# Fitting a nanobody to a HigA antidote protein

How does a binder cover exposed hydrophobic side chains while satisfying the polar groups among them? This site on a HigA family addiction module antidote protein, from a Rhodospirillaceae bacterium, mixes phenylalanines and leucines with charged residues and loop backbone. Burying the oily groups is generally favorable, but a polar group stripped of water needs a new partner.

Target sequence: MPALKPGAHPGQVLDSEFMRPFGLSRAALADAIKVPPSRIGAIVRGERRITAETAMRLSRHLCTTEEFWLRLQAAHDLTKAKAAFGKQVNAQVKPRRTSTREGGPAPEQA

Starting nanobody: QVQLQESGGGLVQAGGSLRLSCAASGSTSSIRISGWYRQAPGKEREFVAGITSRGTPNYADSVKGRFTISRDNDTVYLQMNSLKPEDTAVYYCAALAVLSSLRVEYKLYWGQGTQVTVSS

In silico complex, binder last:
């Protein structure tokens, strides 16, 4: 199964797995789901997120669940955020680990 | 799991018509887009026509106006009119299935192919 990398932009999945293999142009998809063609273009180029509203439209036409597109978007967002902010977040925010019984006294509650 | 079986290929004179069928079996409710590809000897496999589960068709420029894709339940058809010698190829049915939305799993399935030969 030649899958795209985890965290790929959902527009890349839309283009490479749903549109290009079956000759579905940006204009044709836009007309079918009643959005401007520029929205599809921006999504495919990775410049625009798939919002919940767009996911509803895509899922209805392509017969996926709405969650299919939203899960792809969430995975992409997290992958991108880890690349941009991962070291900073790990340095600035410690996991909350509150020992309640070690050493006797009542420790800070989590 | 989806299995695809093409039928309807054969020999036809230029200007003639053929109708190809692709019967799907197995987990057919998972199919979201179906289509036809073709491969002539010595060439790469190329897209011919596609149809979404909602019935929206799309065509390669080389076949627009001559070929019509349609569907009826688990069977996809390709009506090929005004056939030309350059349409000679093995025609393959393809289907994109979404196997799991939870894991975001999808797969492209292929049929075995049916030969179309257009003589001049």

Residues are numbered sequentially along each chain, not by an antibody scheme. Every structure and effect described here comes from computer prediction, not measurement. All changes are in the nanobody, and each mutant is built on and compared with the template, the best design so far.

## 1. G50V

What happens when G50V adds a side chain in CDR2? The change is predicted to impair binding. G50 only grazes target F22, and the mutant cannot be placed reliably on the target. Valine may need more room than is available, though no contact confirms this.

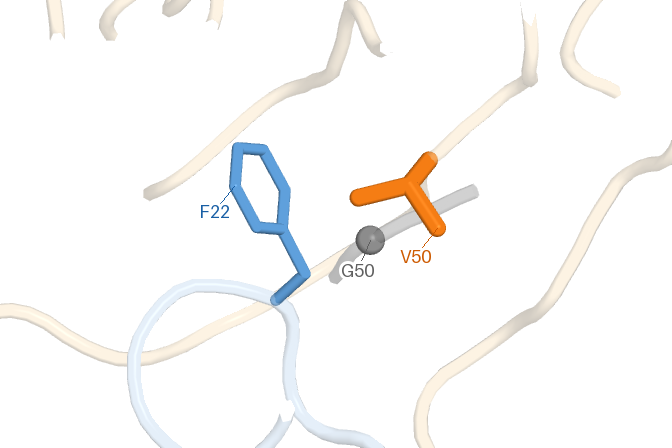
G50V is shown beside target F22, with the old residue gray, the new one orange and the target blue. In every panel, a dashed line is a polar contact in that particular model; only those that persist from model to model count as bonds in the text.

## 2. S53I and L96Y

How does S53I in CDR2 fare together with L96Y in CDR3? This mutant is expected to be a weaker binder. In the template, S53 rests on target C63 and L96 on target F18 and F22. The mutant has no dependable bound model, so although added bulk is a plausible cause, neither change can be singled out.

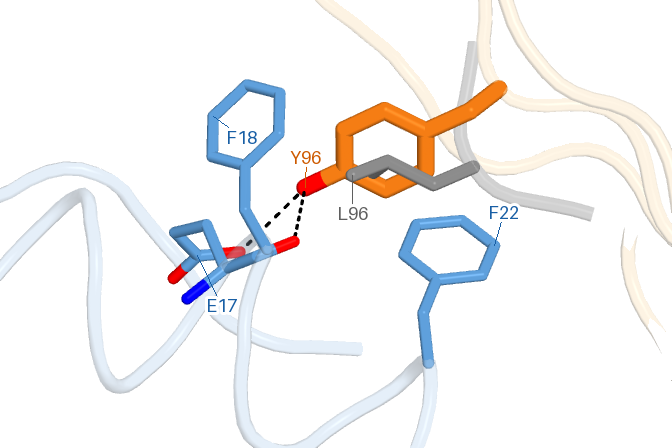
L96Y is shown with target E17, F18 and F22.

## 3. S53K and R54E

What follows from rearranging the charges of CDR2 with S53K and R54E? The result is a predicted loss. Binder R54 lies against target H61 and C63, close to the like charge of target R60, so glutamate looks attractive on paper. The accompanying lysine, however, puts a long, positive side chain where serine met target C63. The mutant's placement is uncertain, leaving the cause open.

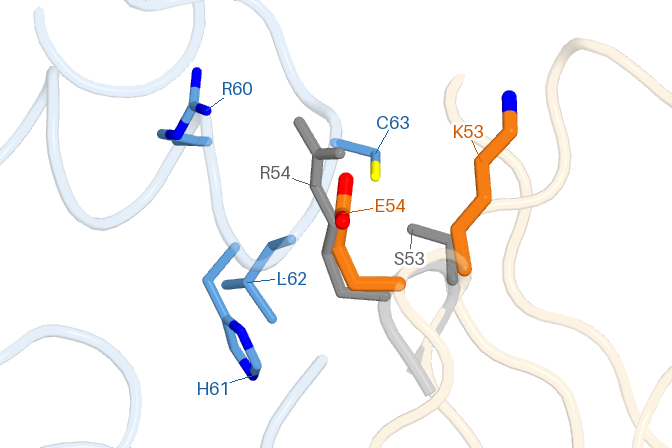
S53K and R54E appear near target R60, H61, L62 and C63.

## 4. R54H and A95I

What do R54H in CDR2 and A95I in CDR3 do together? Predicted binding is about the same, and the starting design remains the template. Histidine removes the like charge near target R60 but gives up close packing on target H61 and C63, effects that may cancel. Binder residue 95 hardly reaches target F22 as either alanine or isoleucine.

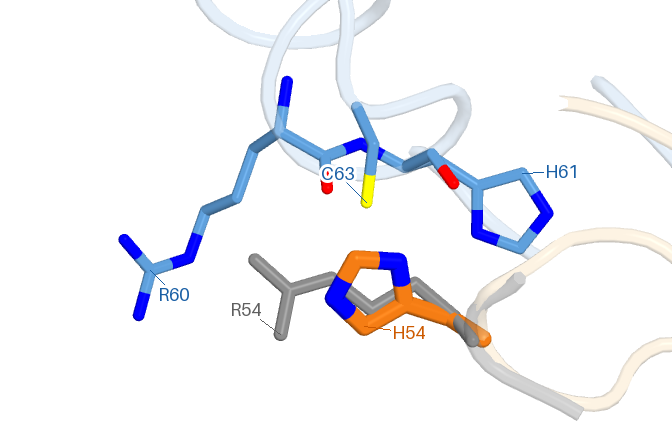
R54H is drawn with target R60, H61 and C63.

## 5. N58S

How does the complex respond to N58S in CDR2? The change is predicted to stabilize it, and this mutant becomes the template. N58 only skims target F22, G23 and L24, whereas S58 settles against G23 and hydrogen-bonds to its backbone. Binder T52 and T56 also gain hydrogen bonds to target H61. The shorter polar side chain seems to let CDR2 seat better.

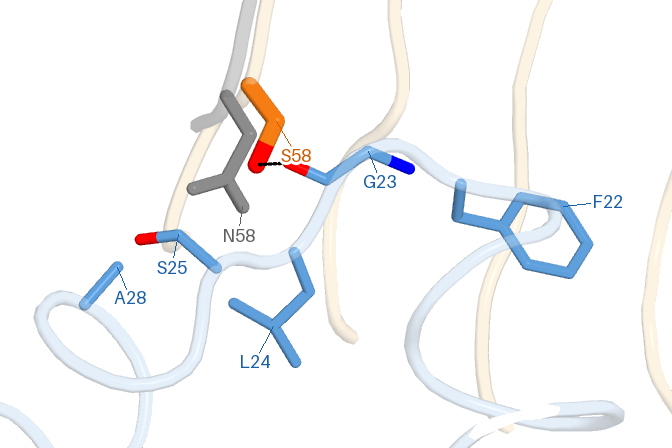
N58S is shown beside target F22, G23, L24, S25 and A28.

## 6. R54G and L96M

What comes of pairing R54G in CDR2 with L96M in CDR3? The pair gives a predicted gain, and both changes are carried forward. G54 trades arginine's packing on target H61 and C63 for a hydrogen bond between its own backbone and that of H61. M96 keeps leucine's contacts with target F18 and F22 and also reaches E17.

Nearby, binder T52 and S53 now meet target L62, and binder R32 meets target T64. Glycine's backbone freedom and methionine's flexibility could each improve the fit, but their contributions cannot be separated.

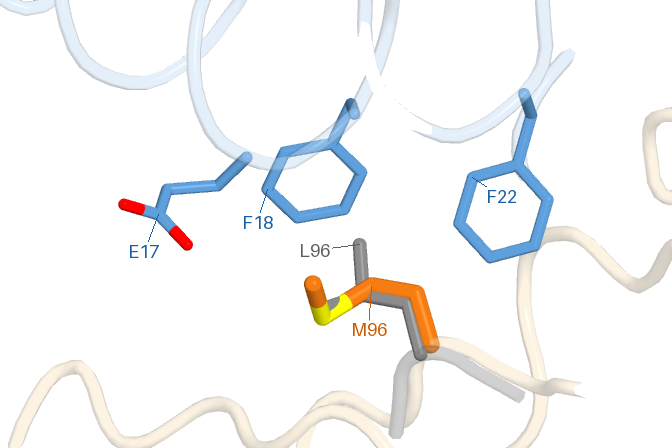
L96M appears with target E17, F18 and F22.

## 7. S34M and L102D

What is the effect of S34M in CDR1 with L102D in CDR3? The mutant is expected to be a much weaker binder. D102 forms a salt bridge with target R71, which leucine scarcely touched, while binder residue 34 stays marginal to target F22. These contacts do not explain the loss. Methionine might crowd the nanobody's own structure, or aspartate might be costly to desolvate.

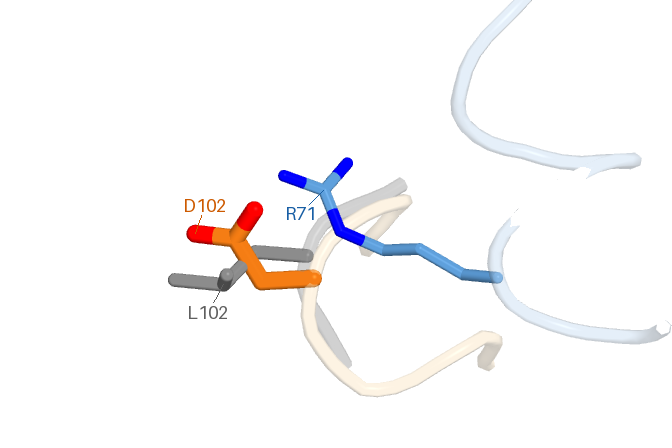
L102D is shown beside target R71.

## 8. S100W

What happens when S100W puts a large aromatic ring in CDR3? It is predicted to destabilize the complex. Serine only brushes target F68, and tryptophan does no more at target T65. Meanwhile, binder S101 loses its hydrogen bond to T65 and its packing on F68, and binder Y37 loses its packing on target P21. The ring appears to disturb existing contacts while adding little.

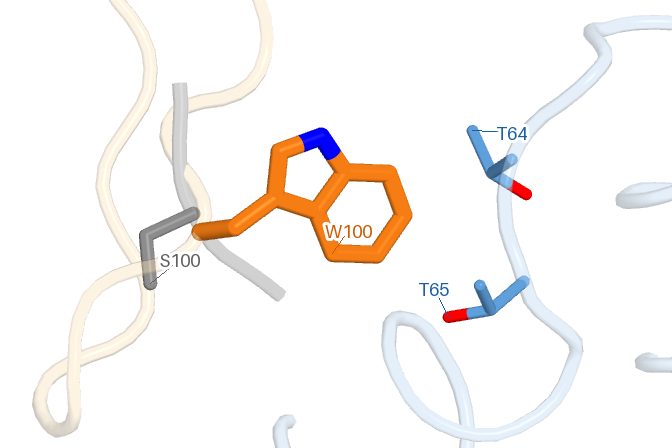
S100W is drawn with target T64 and T65.

## 9. S34N and S58K

How do S34N in CDR1 and S58K in CDR2 affect the design? They bring a large predicted loss, with no trustworthy bound arrangement. S34 has little contact with target F22, but S58 supplies the hydrogen bond to the backbone of target G23. A long lysine is unlikely to reproduce that geometry, although S34N may also contribute.

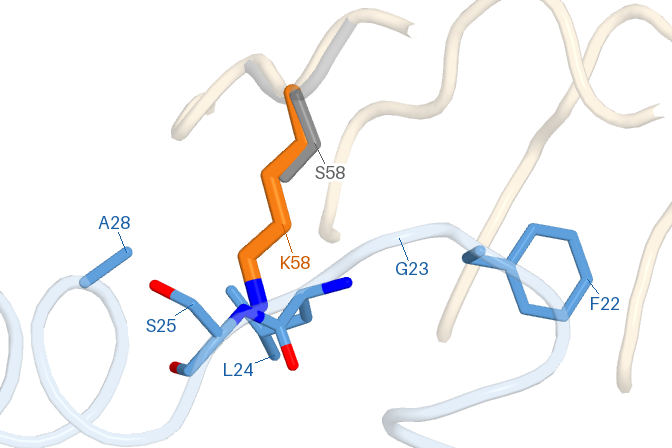
S58K, laid onto the template's pose, is shown with target F22, G23, L24, S25 and A28.

## 10. I33L and G35V

What results from making both I33L and G35V in CDR1? They are predicted to impair binding severely. I33 nestles against target F18, F22 and L62, and G35 sits just within reach of F22. The mutant's position on the target is unresolved. Moving the branch point of one side chain and adding another may spoil the fit to this hydrophobic patch.

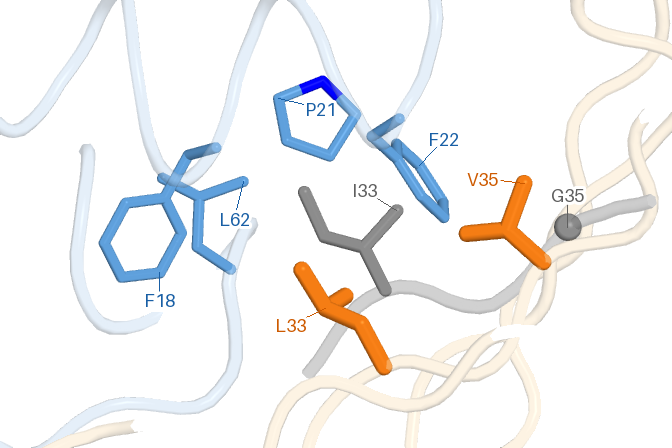
I33L and G35V appear with target F18, P21, F22 and L62.

## 11. G54Y and S58A

Where do G54Y and S58A, both in CDR2, leave the complex? It is predicted to be greatly destabilized, and no reliable binding geometry emerges. In the template, G54 and S58 hydrogen-bond to the backbone of target H61 and G23, respectively. Alanine lacks serine's hydroxyl, and tyrosine adds bulk while restricting the backbone, so either interaction could suffer.

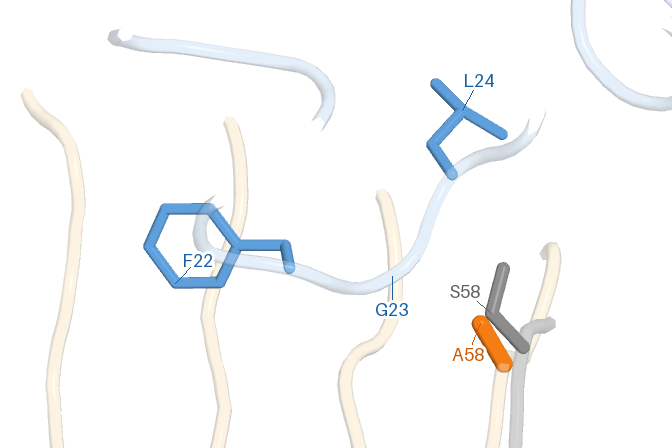
S58A is shown beside target F22, G23 and L24.

## 12. S101L

What does the polar-to-hydrophobic change S101L do in CDR3? It yields a predicted loss. S101 hydrogen-bonds to target T65 and leans on F68. Leucine touches both and adds a hydrogen bond from its backbone to target R71, but the bond to T65 is gone. A small hydroxyl-bearing side chain apparently suits this spot better than extra hydrocarbon.

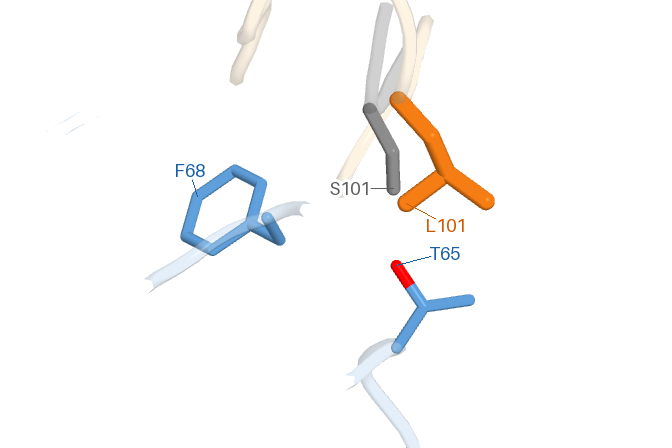
S101L is drawn with target T65 and F68.

## 13. T56G and V104G

How does a mutant with T56G in CDR2 and V104G in CDR3 compare? It is expected to be a far weaker binder and cannot be positioned with confidence. T56 hydrogen-bonds to target H61, while V104 covers target F68, R71 and L72. Glycine removes both side chains and may loosen both loops, and the share of each change is unknown.

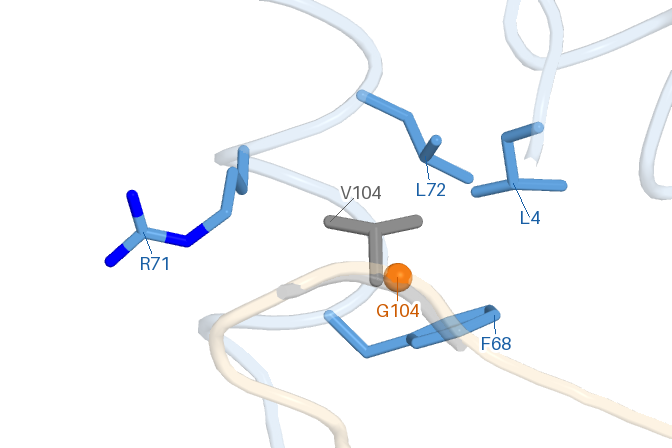
V104G appears with target L4, F68, R71 and L72.

## 14. R32A and L108H

What happens with R32A in CDR1 and L108H in CDR3? Together they are predicted to improve binding, and the mutant becomes the template. A32 gives up arginine's hydrogen bond to the backbone of target C63 and its packing on C63 and T64, lying instead against target F18 and L62. Where L108 rested on target F22, H108 contacts target E17 and P21 and hydrogen-bonds to both the side chain and backbone of E17.

Binder S53 gains hydrogen bonds to the backbone of target H61 and L62, though its packing on L62 is lost, as is that of binder M96 on target E17. Better polar pairing may explain the gain, but neither change is tested alone.

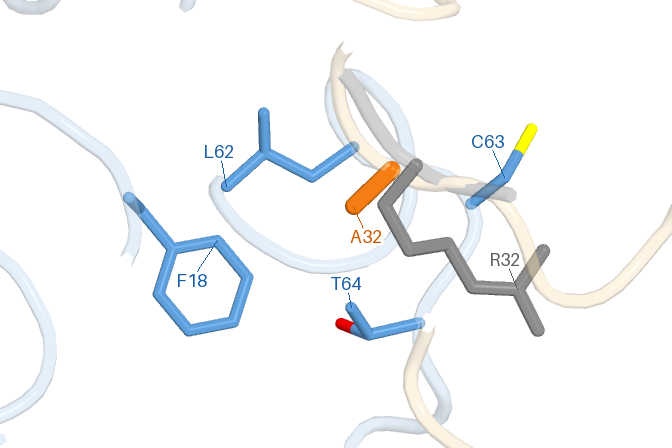
R32A is shown with target F18, L62, C63 and T64.

## 15. I31A

What does trimming CDR1 with I31A do? Predicted binding is essentially unchanged, so the template keeps I31. Isoleucine only grazes target L62 and C63, and alanine makes no consistent contact. Although binder S53 loses its packing on C63, position 31 seems peripheral.

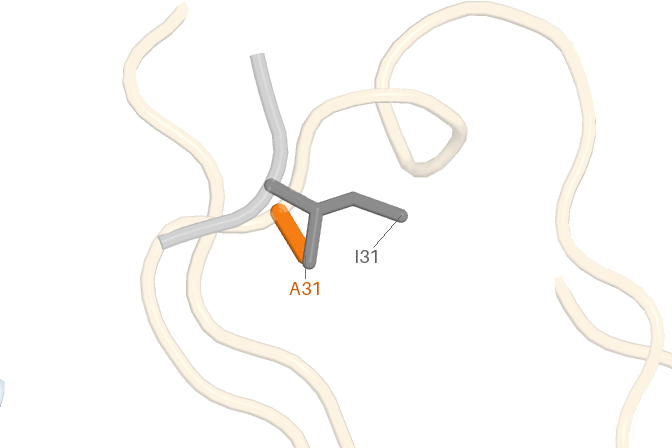
I31A is shown with no target residue close enough to draw.

## 16. S58N

What happens when S58N returns asparagine to CDR2 in this template? The reversal is predicted to impair binding. N58 lies against target G23 and L24 but lacks serine's hydrogen bond to the G23 backbone. This agrees with mutant 5 and suggests that a well-placed hydroxyl matters more here than broader contact.

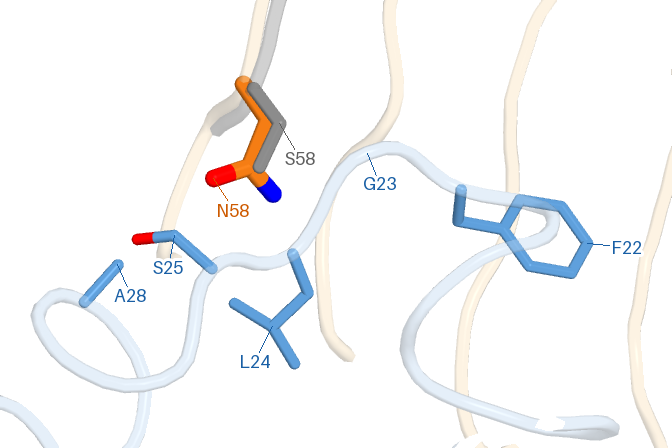
S58N appears beside target F22, G23, L24, S25 and A28.

## 17. S53I and Y106W

How does S53I in CDR2 fare alongside Y106W in CDR3? The mutant is expected to bind about as well as the template, which is retained. I53 touches target L62 and C63 but forfeits serine's hydrogen bonds to the backbone of H61, L62 and C63, and binder A32 loses contact with L62. W106 keeps tyrosine's packing on target V13, E17 and F68, reaches target L4 and hydrogen-bonds to E17.

Gains at one position may offset losses at the other. The result also hints that L96Y contributes to the loss in mutant 2, though the templates differ.

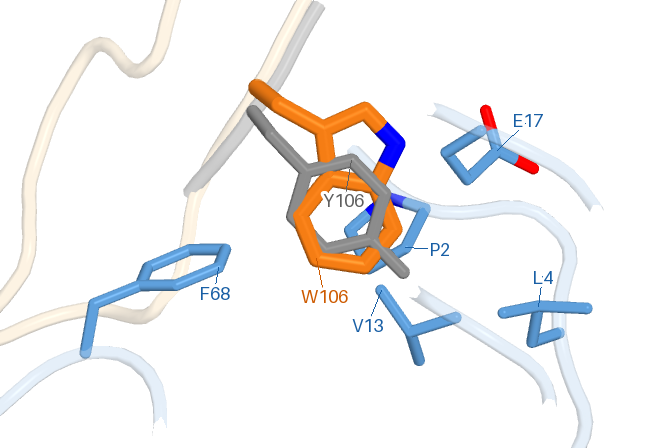
Y106W is drawn with target P2, L4, V13, E17 and F68.

## What the predictions favor

The best design overall is mutant 14: QVQLQESGGGLVQAGGSLRLSCAASGSTSSIAISGWYRQAPGKEREFVAGITSGGTPSYADSVKGRFTISRDNDTVYLQMNSLKPEDTAVYYCAAMAVLSSLRVEYKHYWGQGTQVTVSS

It carries R32A, R54G, N58S, L96M and L108H. It is expected to be a much stronger binder than the start, and its interface is modelled with confidence.

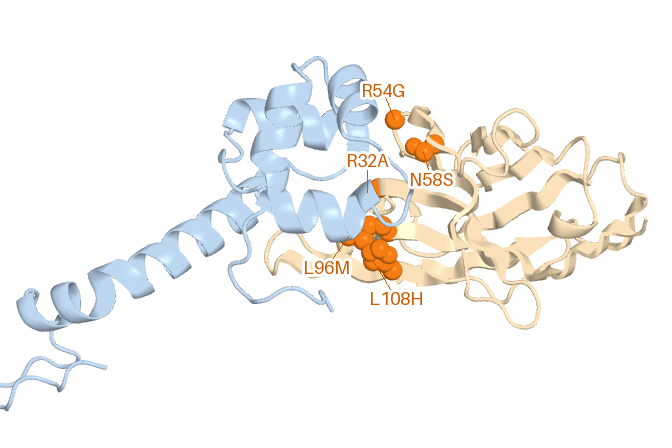
The whole final complex shows the target in pale blue, the binder in pale orange and the side chains that differ from the start as orange spheres.

The predictions favor a closely fitted hydrophobic center. Binder I33, F47, M96 and V98 cover the patch around target F18 and F22, while binder V104 and an aromatic residue at 106 cover the surface around target F68.

Around that center, they favor compact polar residues. Serine at binder position 58, bonded to the backbone of target G23, has the clearest support, followed by binder S101 at target T65. Binder T52, S53, G54 and T56 hydrogen-bond to the target stretch from H61 to C63, binder Y37 to the backbone of target P21, and binder H108 to target E17. The evidence for binder A32, G54, M96 and H108 comes only from paired changes.

The predictions disfavor valine at binder position 50, tryptophan at 100 and leucine at 101, as well as the pairs that enlarge residues 34 or 35 or strip the side chains from 56 and 104. An added salt bridge or a broader contact does not ensure a predicted gain, so the favored design keeps its small residues and their hydrogen bonds in place around the hydrophobic center.